Biochemist: Which surface of the target does this minibinder cover?

Structural biologist: The target is a tail-completion protein from an unclassified Caudoviricetes phage. The 91-residue binder lays its first helix across a group of strands and their adjoining loops. The structures and the direction of each binding change are computed predictions, with no measurement to confirm them.

Biochemist: The target sequence is: MMYLGFNTIARKKLNNASFQYNGNELPIYFSGDWEEDKGAHIRTLIYSNEPEATEFGFSAPENVTGYIQLGVFLPATDKGLDYSLNELASQIHAEFNRSNFIDGDYKVEWLNVQRENEIRVAGHYTVTLRVNYRYFHCN

The starting binder is: SLDGQLEDMLWVLRVQLSRAQWEDKQVRNSDKKLSKALQAKIAELRKDIRAVEKAIAAQTEVRKAGPGTPESKKRIKAAKALLAVLKKKQQ

Structure prediction before any mutation:
């Protein structure tokens, strides 16, 4: 249940965010759901290390560290891409700048956001952000 | 889907390649040992990218022939094995 719980929290956080491009909210995809969307969108990949138990007992909380890789994909034919990619990167950074997130038996610490260089991928220009996290499951 | 997983891996590897190339450019003239290490990483990333690109092209042939033929089953198995290796490297 560790990894399914984090996936649910990450989806809730991102679905509650509203990343705007040219007056429209960008769709956000998890794990290959973007295959039919040739327009502007966001891709999400989740990387998690193995869970670690605390030092005290078998029922102790476990935690997982890792990162979310977020990519903003804008069609290469659009205008003003440098500005738009930077503006969208700033919106994403702001979303993760703030706080822990708690949902039932789960807690997430959003640690820091790293920005990668802009690249061109298959008809899109993209900027990639890595959001580091620590996640706790208390059962 | 397998096709989506291969494209996601291509995205991951190209980001890593771009970063490694940028880092090498920053240190090439001032730190030869680090530059050699970065060049080795770049070569490995290029090899992995070529492997993923070939797997993507092989999946085009799977779509044409159908997934049940012996050749398509081999190509699907190879693509899954490649993804498993590369996903482990990402940790």
């Amino acid at each position: 249940m560790m990894y399914l719980g984090f996936n649910t929290i990450a989806r809730k956080k991102l679905n509650n965010a509203s990343f705007q491009y040219n007056g429209n909210e960008l769709p956000i995809y998890f794990s290959g759901d973007w295959e039919e969307d040739k327009g502007a969108h966001i891709r999400t990949l989740i990387y998690s290390n193995e869970p670690e138990a605390t030092e005290f007992g078998f029922s102790a909380p476990e935690n997982v560290t890792g990162y979310i890789q977020l990519g903003v994909f804008l069609p290469a034919t659009d205008k003003g891409l440098d500005y738009s990619l930077n503006e969208l990167a700033s919106q994403i950074h702001a979303e993760f700048n703030r706080s822990n997130f708690i949902d039932g038996d789960y807690k997430v610490e959003w640690l820091n956001v790293q920005r990668e260089n802009e690249i061109r991928v298959a008809g899109h220009y993209t900027v990639t952000l890595r959001v580091n996290y620590r996640y706790f499951h208390c059962n | 889907s397998l096709d989506g997983q291969l494209e996601d891996m291509l995205w991951v590897l190209r980001v890593q390649l771009s970063r490694a190339q940028w880092e090498d450019k920053q240190v090439r003239n001032s730190d030869k040992k680090l530059s050699k290490a970065l060049q080795a990483k770049i070569a490995e990333l290029r090899k992995d990218i070529r492997a993923v690109e070939k797997a993507i092209a092989a999946q085009t042939e799977v779509r044409k022939a159908g997934p049940g033929t012996p050749e398509s089953k081999k190509r699907i198995k190879a693509a899954k094995a490649l993804l498993a290796v590369l996903k482990k490297k990402q940790q």

The first trial is W11Y. What does that tryptophan touch?

Structural biologist: Binder Trp11, in helix 1, rests against the target's Arg43, Leu45, Gln69, Leu70, Gly71, Phe73 and Thr128, and hydrogen-bonds to Thr128. Tyrosine ranks far lower, with no reliable placement on the target. Its single ring probably cannot reproduce the indole's breadth and hydrogen-bond geometry.

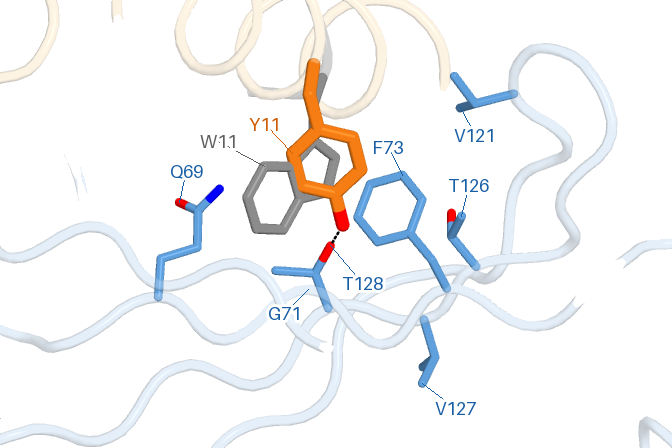
W11Y near target Gln69, Phe73 and Thr128, with the old side chain gray, the new one orange and target residues blue. The close-ups each come from a single predicted structure, whose polar contacts are dashed; some don't hold up in repeat predictions, and the text doesn't count them.

Biochemist: What about W11V?

Structural biologist: Starting from the same tryptophan contacts, this swap scores far below the original. Its binding position is uncertain. Valine is hydrophobic, but likely too short to reach across these strands.

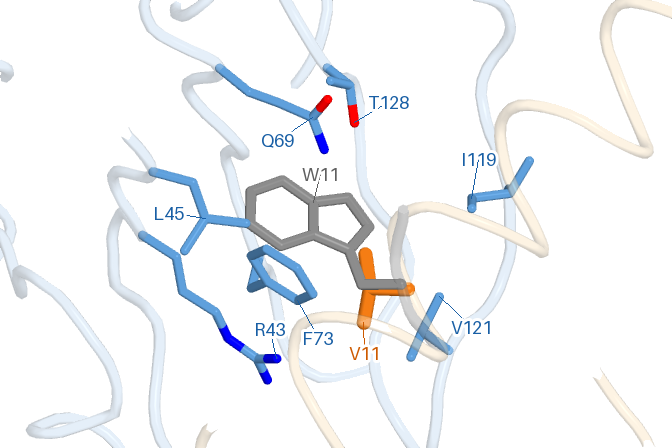
W11V, overlaid on the earlier pose, near target Leu45, Phe73 and Thr128.

Biochemist: And K74A, in helix 3?

Structural biologist: Binder Lys74 has no lasting contact with the target, and the swap is predicted to be harmless. Alanine makes none either, which presumably explains the similar ranking. The starting sequence remains the working design.

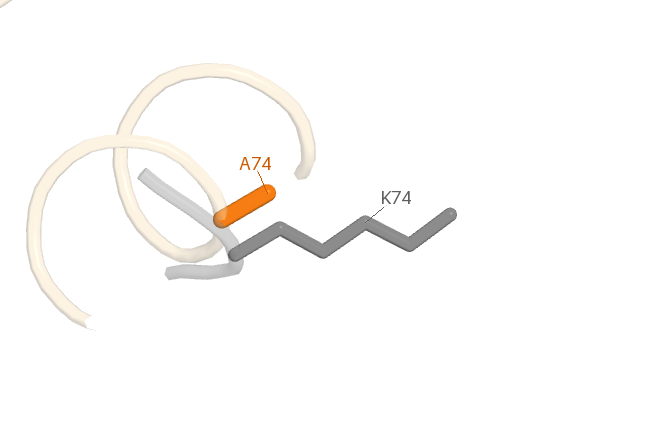
K74A, with no target residue near enough to draw.

Biochemist: How does D3Y+W11S fare?

Structural biologist: Binder Asp3, early in helix 1, only grazes target Glu35, while Trp11 covers the strands. The pair ranks far worse and yields no dependable complex. Losing the indole is the likelier cause, though D3Y is not assessed alone.

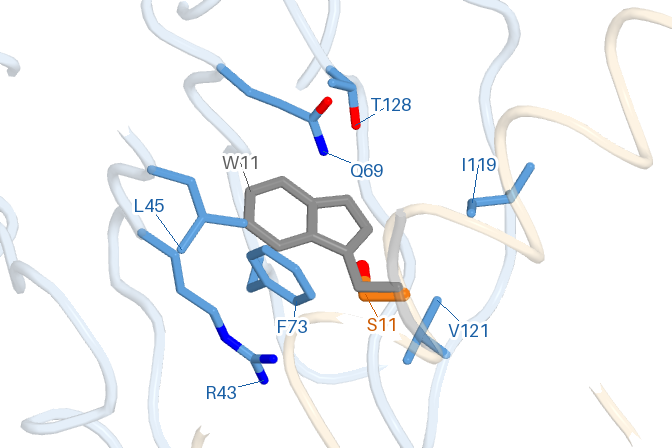
W11S, overlaid on the earlier pose, near target Arg43, Leu45 and Phe73.

Biochemist: What happens with V15M?

Structural biologist: Binder Val15, a helical turn beyond Trp11, sits against target Glu116 and Thr128. Methionine makes a far poorer predicted binder, which cannot be placed with confidence. The longer side chain may not fit where compact valine does.

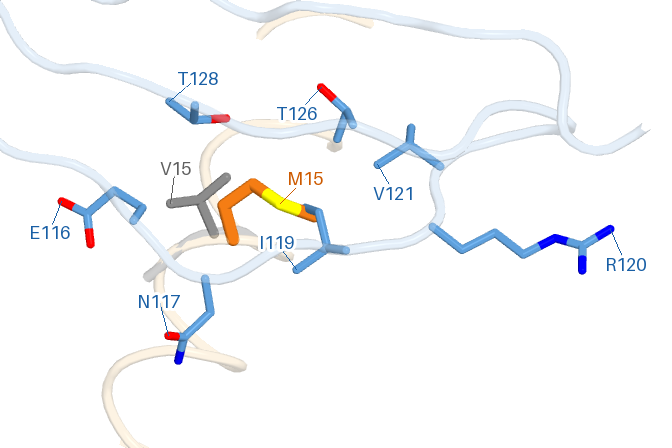
V15M, overlaid on the earlier pose, near target Glu116, Ile119 and Thr128.

Biochemist: And W11Q?

Structural biologist: This replaces the ring that lies on the strands and hydrogen-bonds to target Thr128. It ranks far lower, without a settled pose. Glutamine can also donate a hydrogen bond, so a donor alone seems insufficient without the flat aromatic surface.

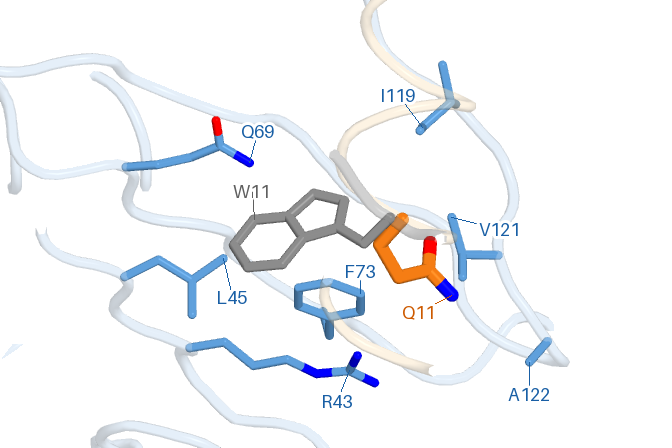
W11Q, overlaid on the earlier pose, near target Leu45, Gln69 and Phe73.

Biochemist: What about the combination W11Q+W22Q?

Structural biologist: Besides Trp11 on the strands, this changes binder Trp22, farther along helix 1, which brushes target Asn117. It scores far below the working design, and its placement is unresolved. W11Q already does that alone, so the second swap's effect is hidden.

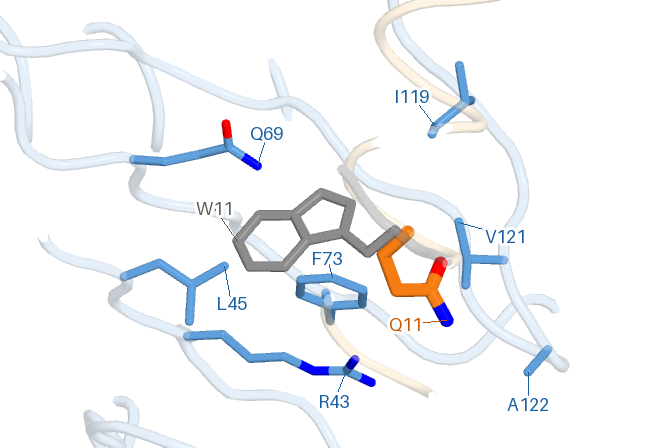
W11Q from the double swap, overlaid on the earlier pose, near target Arg43, Gln69 and Phe73.

Biochemist: Where does E7K+V12P land?

Structural biologist: In helix 1, binder Glu7 leans on target Trp34, and binder Val12 lightly meets target Leu45, Tyr47 and Gln69. The variant ranks far worse, leaving no trustworthy contacts to read. Proline lacks a backbone NH and may disrupt the helix, but the charge reversal could also contribute.

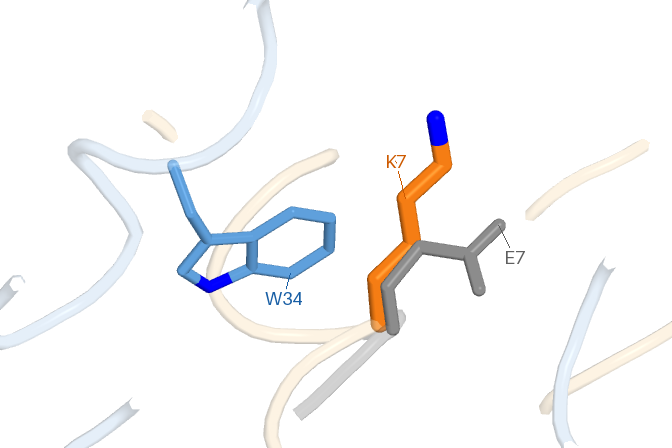
E7K, overlaid on the earlier pose, beside target Trp34.

Biochemist: And D3L+E7Y?

Structural biologist: The binder's Asp3 skims target Glu35, and its Glu7 lies against target Trp34. This pair ranks far higher and becomes the working design. Binder Leu3 just reaches target Glu36, while Tyr7 rests on target Ala122. Elsewhere, binder Arg14 gains contact with target Val121, although binder Arg19 approaches the like charge of target Arg130. Removing negative charges beside an acidic loop plausibly helps, as may the added aromatic surface, but neither swap can be credited separately.

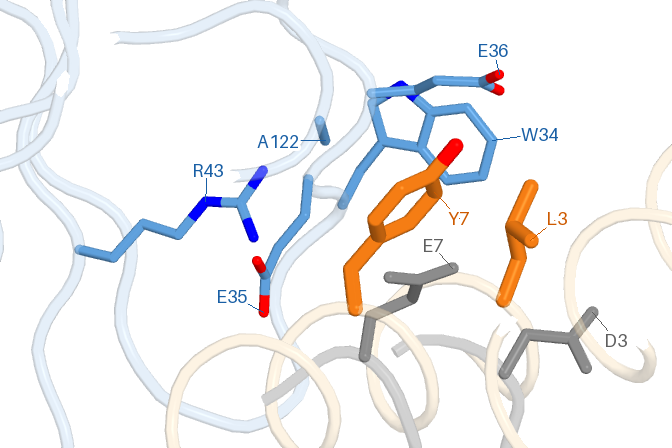
D3L+E7Y near target Trp34, Glu35, Glu36 and Ala122.

Biochemist: From there, what does R63W do?

Structural biologist: Binder Arg63, in helix 2, forms a salt bridge with target Glu36. The swap is predicted to be harmful and is not kept. Tryptophan finds no steady partner, so the cost probably comes from losing a positive charge beside the acidic loop.

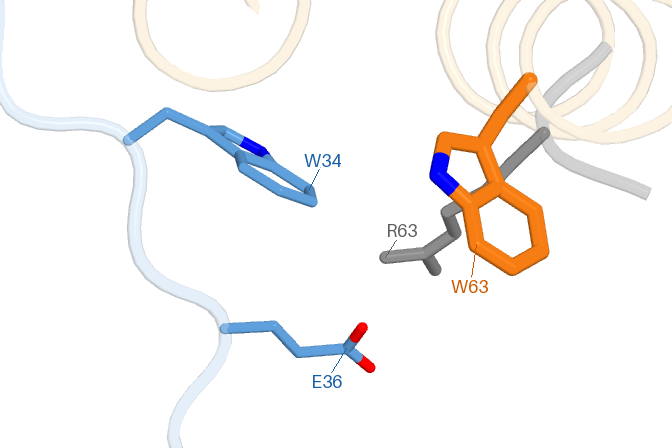
R63W near target Trp34 and Glu36.

Biochemist: How about V15H?

Structural biologist: The binder's valine is still tucked against target Glu116 and Thr128. Histidine ranks far lower, with no convincing bound arrangement. As with methionine, extra bulk may be the difficulty.

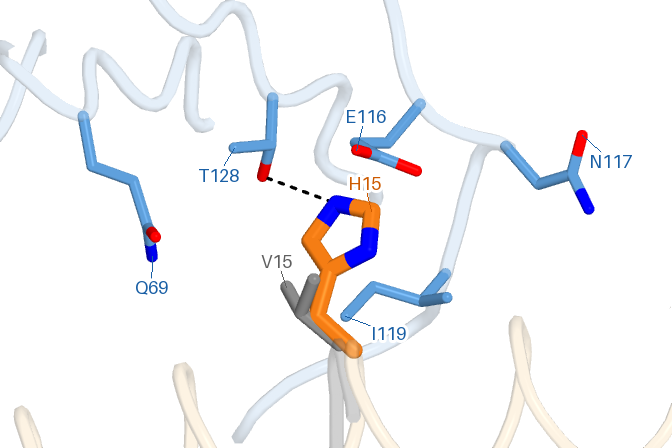
V15H near target Gln69, Glu116 and Thr128.

Biochemist: And L10E?

Structural biologist: Binder Leu10, in helix 1, contacts target Val121. Glutamate scores above the working design and is carried forward alongside D3L+E7Y. It has no persistent target contact, so the contacts do not explain the gain.

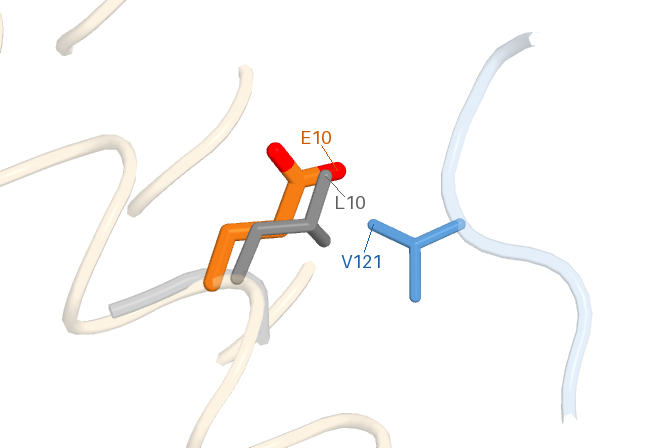
L10E beside target Val121.

Biochemist: What comes of D8P?

Structural biologist: Binder Asp8, in helix 1, hydrogen-bonds to the backbone of target Gly32 and touches target Leu45. Proline ranks far worse. The binder shifts, with Pro8 against target Trp34 and Arg43. Binder Tyr7 leaves Trp34 and meets target Ala122, binder Lys87 reaches Trp34, and binder Ser1 loses its hydrogen bonds to target Gly32 and Glu35. Proline cannot supply aspartate's side-chain hydrogen bond and may distort the helix, apparently loosening its hold on the loop.

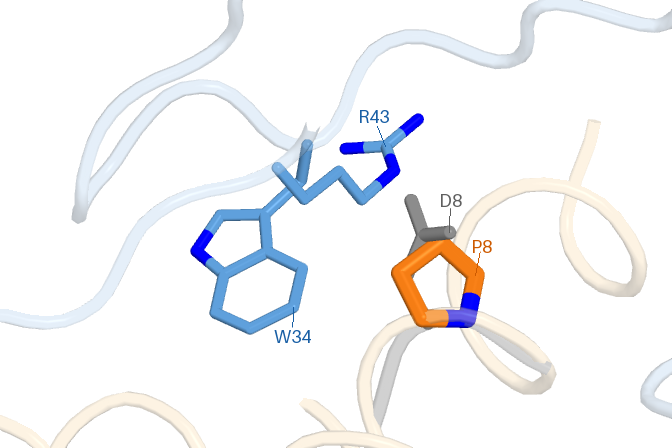
D8P near target Trp34 and Arg43, with the old binder overlaid on the new pose.

Biochemist: And D8H?

Structural biologist: The same aspartate links to target Gly32 and Leu45 are at stake. The result is a far poorer predicted binder, with no well-defined pose. A bulkier, mostly neutral ring is probably a poor substitute for a small carboxylate accepting a backbone hydrogen bond.

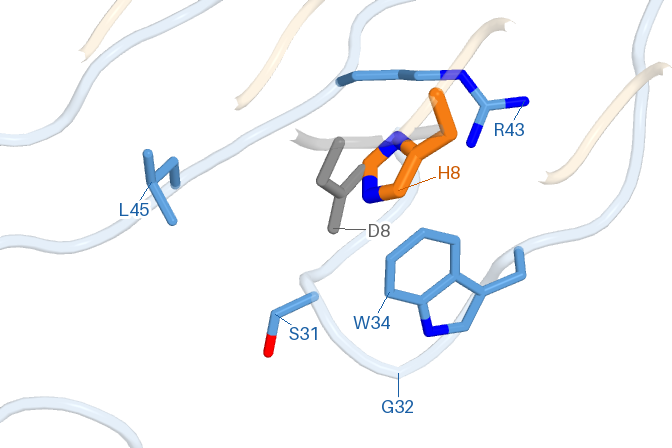
D8H near target Ser31, Gly32, Trp34 and Leu45.

Biochemist: How does Y7L+D8E compare?

Structural biologist: In the current working design, binder Tyr7 lies along target Trp34, Glu35 and Glu36 and hydrogen-bonds to Glu36, while Asp8 holds target Gly32. The pair scores far below it. Leu7 touches Glu36 without that hydrogen bond, and Glu8 bonds to target Ser31 and contacts target Trp34 and Leu45. Binder Ser1 loses its loop hydrogen bonds, and binder Arg63 loses its salt bridge, which in the working design is now with target Glu35. The longer acid may misalign the loop contacts, but the missing tyrosine could matter too.

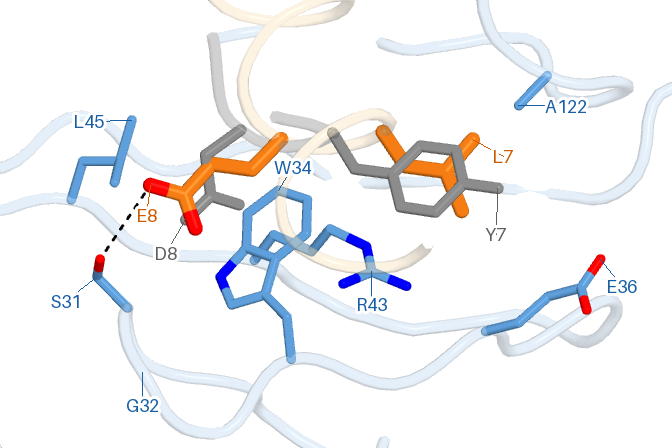
Y7L+D8E near target Ser31, Gly32, Trp34, Glu36 and Leu45.

Biochemist: What about V15E+S18R?

Structural biologist: Binder Val15 meets target Glu116 and Thr128, and Ser18, a turn along the helix, grazes target Asn117 and Ile119. The variant ranks lower. In a shifted pose, Glu15 touches target Leu45 and hydrogen-bonds to target Gln69, but sits near the negative Glu116. Arg18 forms a salt bridge with Glu116 yet approaches target Arg130, and binder Arg14 leaves target Val121. Repulsion and lost packing may outweigh the new bonds, though the swaps cannot be separated.

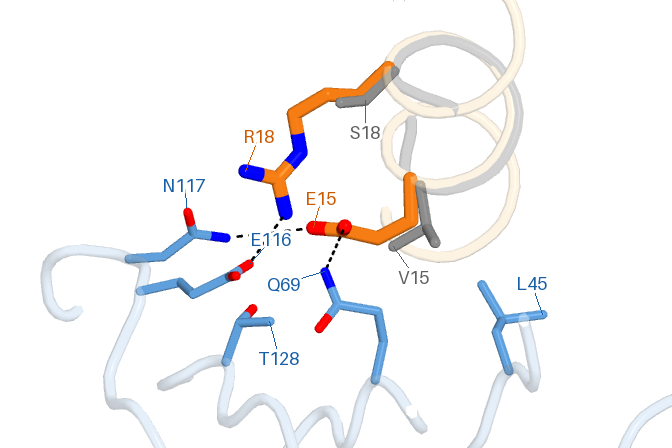
V15E+S18R near target Leu45, Gln69 and Glu116, with the old binder overlaid on the new pose.

Biochemist: And Y7F+D8A?

Structural biologist: The binder's Tyr7 and Asp8 hydrogen-bond to target Glu36 and Gly32, respectively. Replacing both is predicted to be very harmful. Phe7 rests on target Trp34 and Ala122, and binder Ala8 and Trp11 also meet Trp34. Again, binder Ser1 loses its hydrogen bonds and Arg63 its salt bridge. Nonpolar contact seems unable to replace this polar network, although each swap's share is unknown.

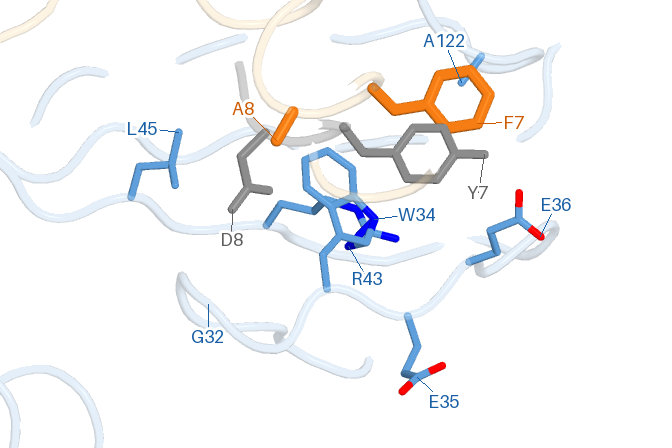
Y7F+D8A near target Gly32, Trp34, Glu36 and Ala122.

Biochemist: What does Q5N+W11A give?

Structural biologist: Binder Gln5, in helix 1, makes glancing contact with target Gly32, while Trp11 keeps its broad footprint on the strands. The pair ranks far worse and cannot be reliably positioned. Removing the indole is the probable cause, consistent with every other swap there, though Q5N is not isolated.

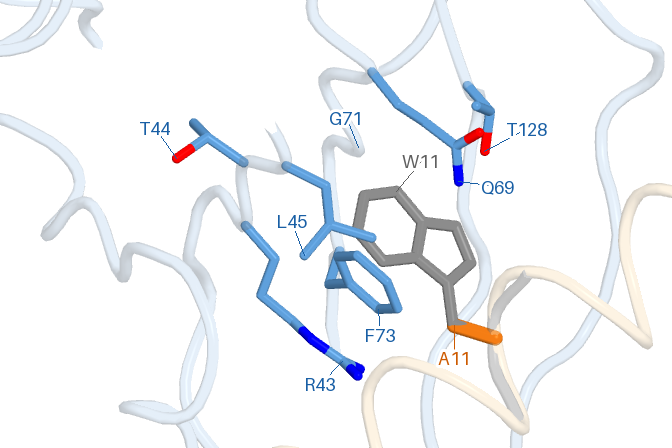
W11A, overlaid on the earlier pose, near target Leu45, Gly71 and Phe73.

Biochemist: And W22N+E53K?

Structural biologist: Binder Trp22 brushes target Asn117, and binder Glu53, in helix 2, has no regular target partner. The variant ranks about level, so the working design stays. Asn22 keeps the faint contact and Lys53 gains none, suggesting that both positions are peripheral.

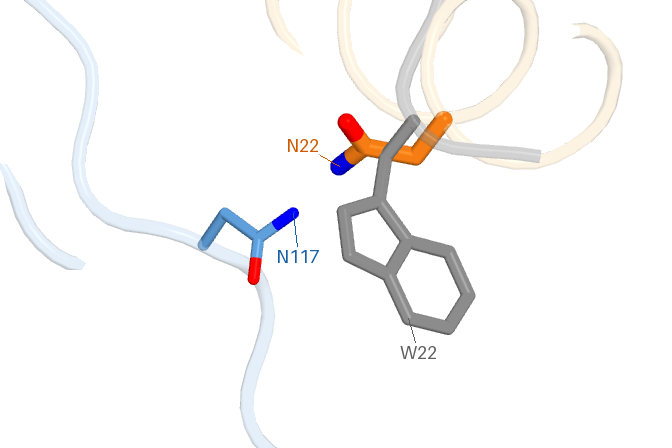
W22N beside target Asn117.

Biochemist: Which design ranks best overall?

Structural biologist: The one carrying D3L+E7Y+L10E, which ranks far higher than the start and has a confidently predicted interface.

Its sequence is: SLLGQLYDMEWVLRVQLSRAQWEDKQVRNSDKKLSKALQAKIAELRKDIRAVEKAIAAQTEVRKAGPGTPESKKRIKAAKALLAVLKKKQQ

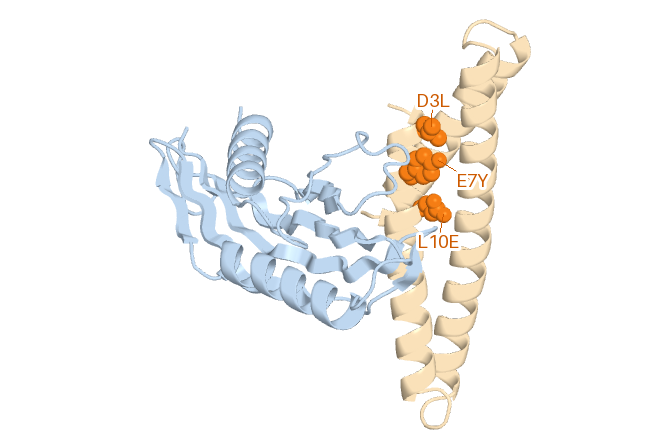
The final complex, with the target pale blue, the binder pale orange and the side chains of D3L+E7Y+L10E as orange spheres.

Biochemist: So what does this target want from a binder?

Structural biologist: The predictions favor a helix with tryptophan at position 11, spread over the target strands around Leu45, Gly71 and Phe73 and hydrogen-bonded to Thr128. Even tyrosine is no substitute. At binder position 15, they favor compact valine against target Glu116 and Thr128. Nearby, binder Arg14 lies on target Val121, and binder Arg19 pairs with Glu116.

At the target's acidic loop, they favor well-placed polar groups: binder Asp8 bonding to the Gly32 backbone, Ser1 to Gly32 and Glu35, Tyr7 to Glu36, and Arg63 pairing with Glu35. Leucine and tyrosine together rank well above acids at binder positions 3 and 7. Glutamate is preferred to leucine at 10, for no evident contact reason, while the swaps at 22, 53 and 74 make little difference.

The predictions argue against shrinking the binder's Trp11, putting larger side chains at 15, replacing Asp8, giving up the charge at 63 and, probably, placing proline in the binding helix.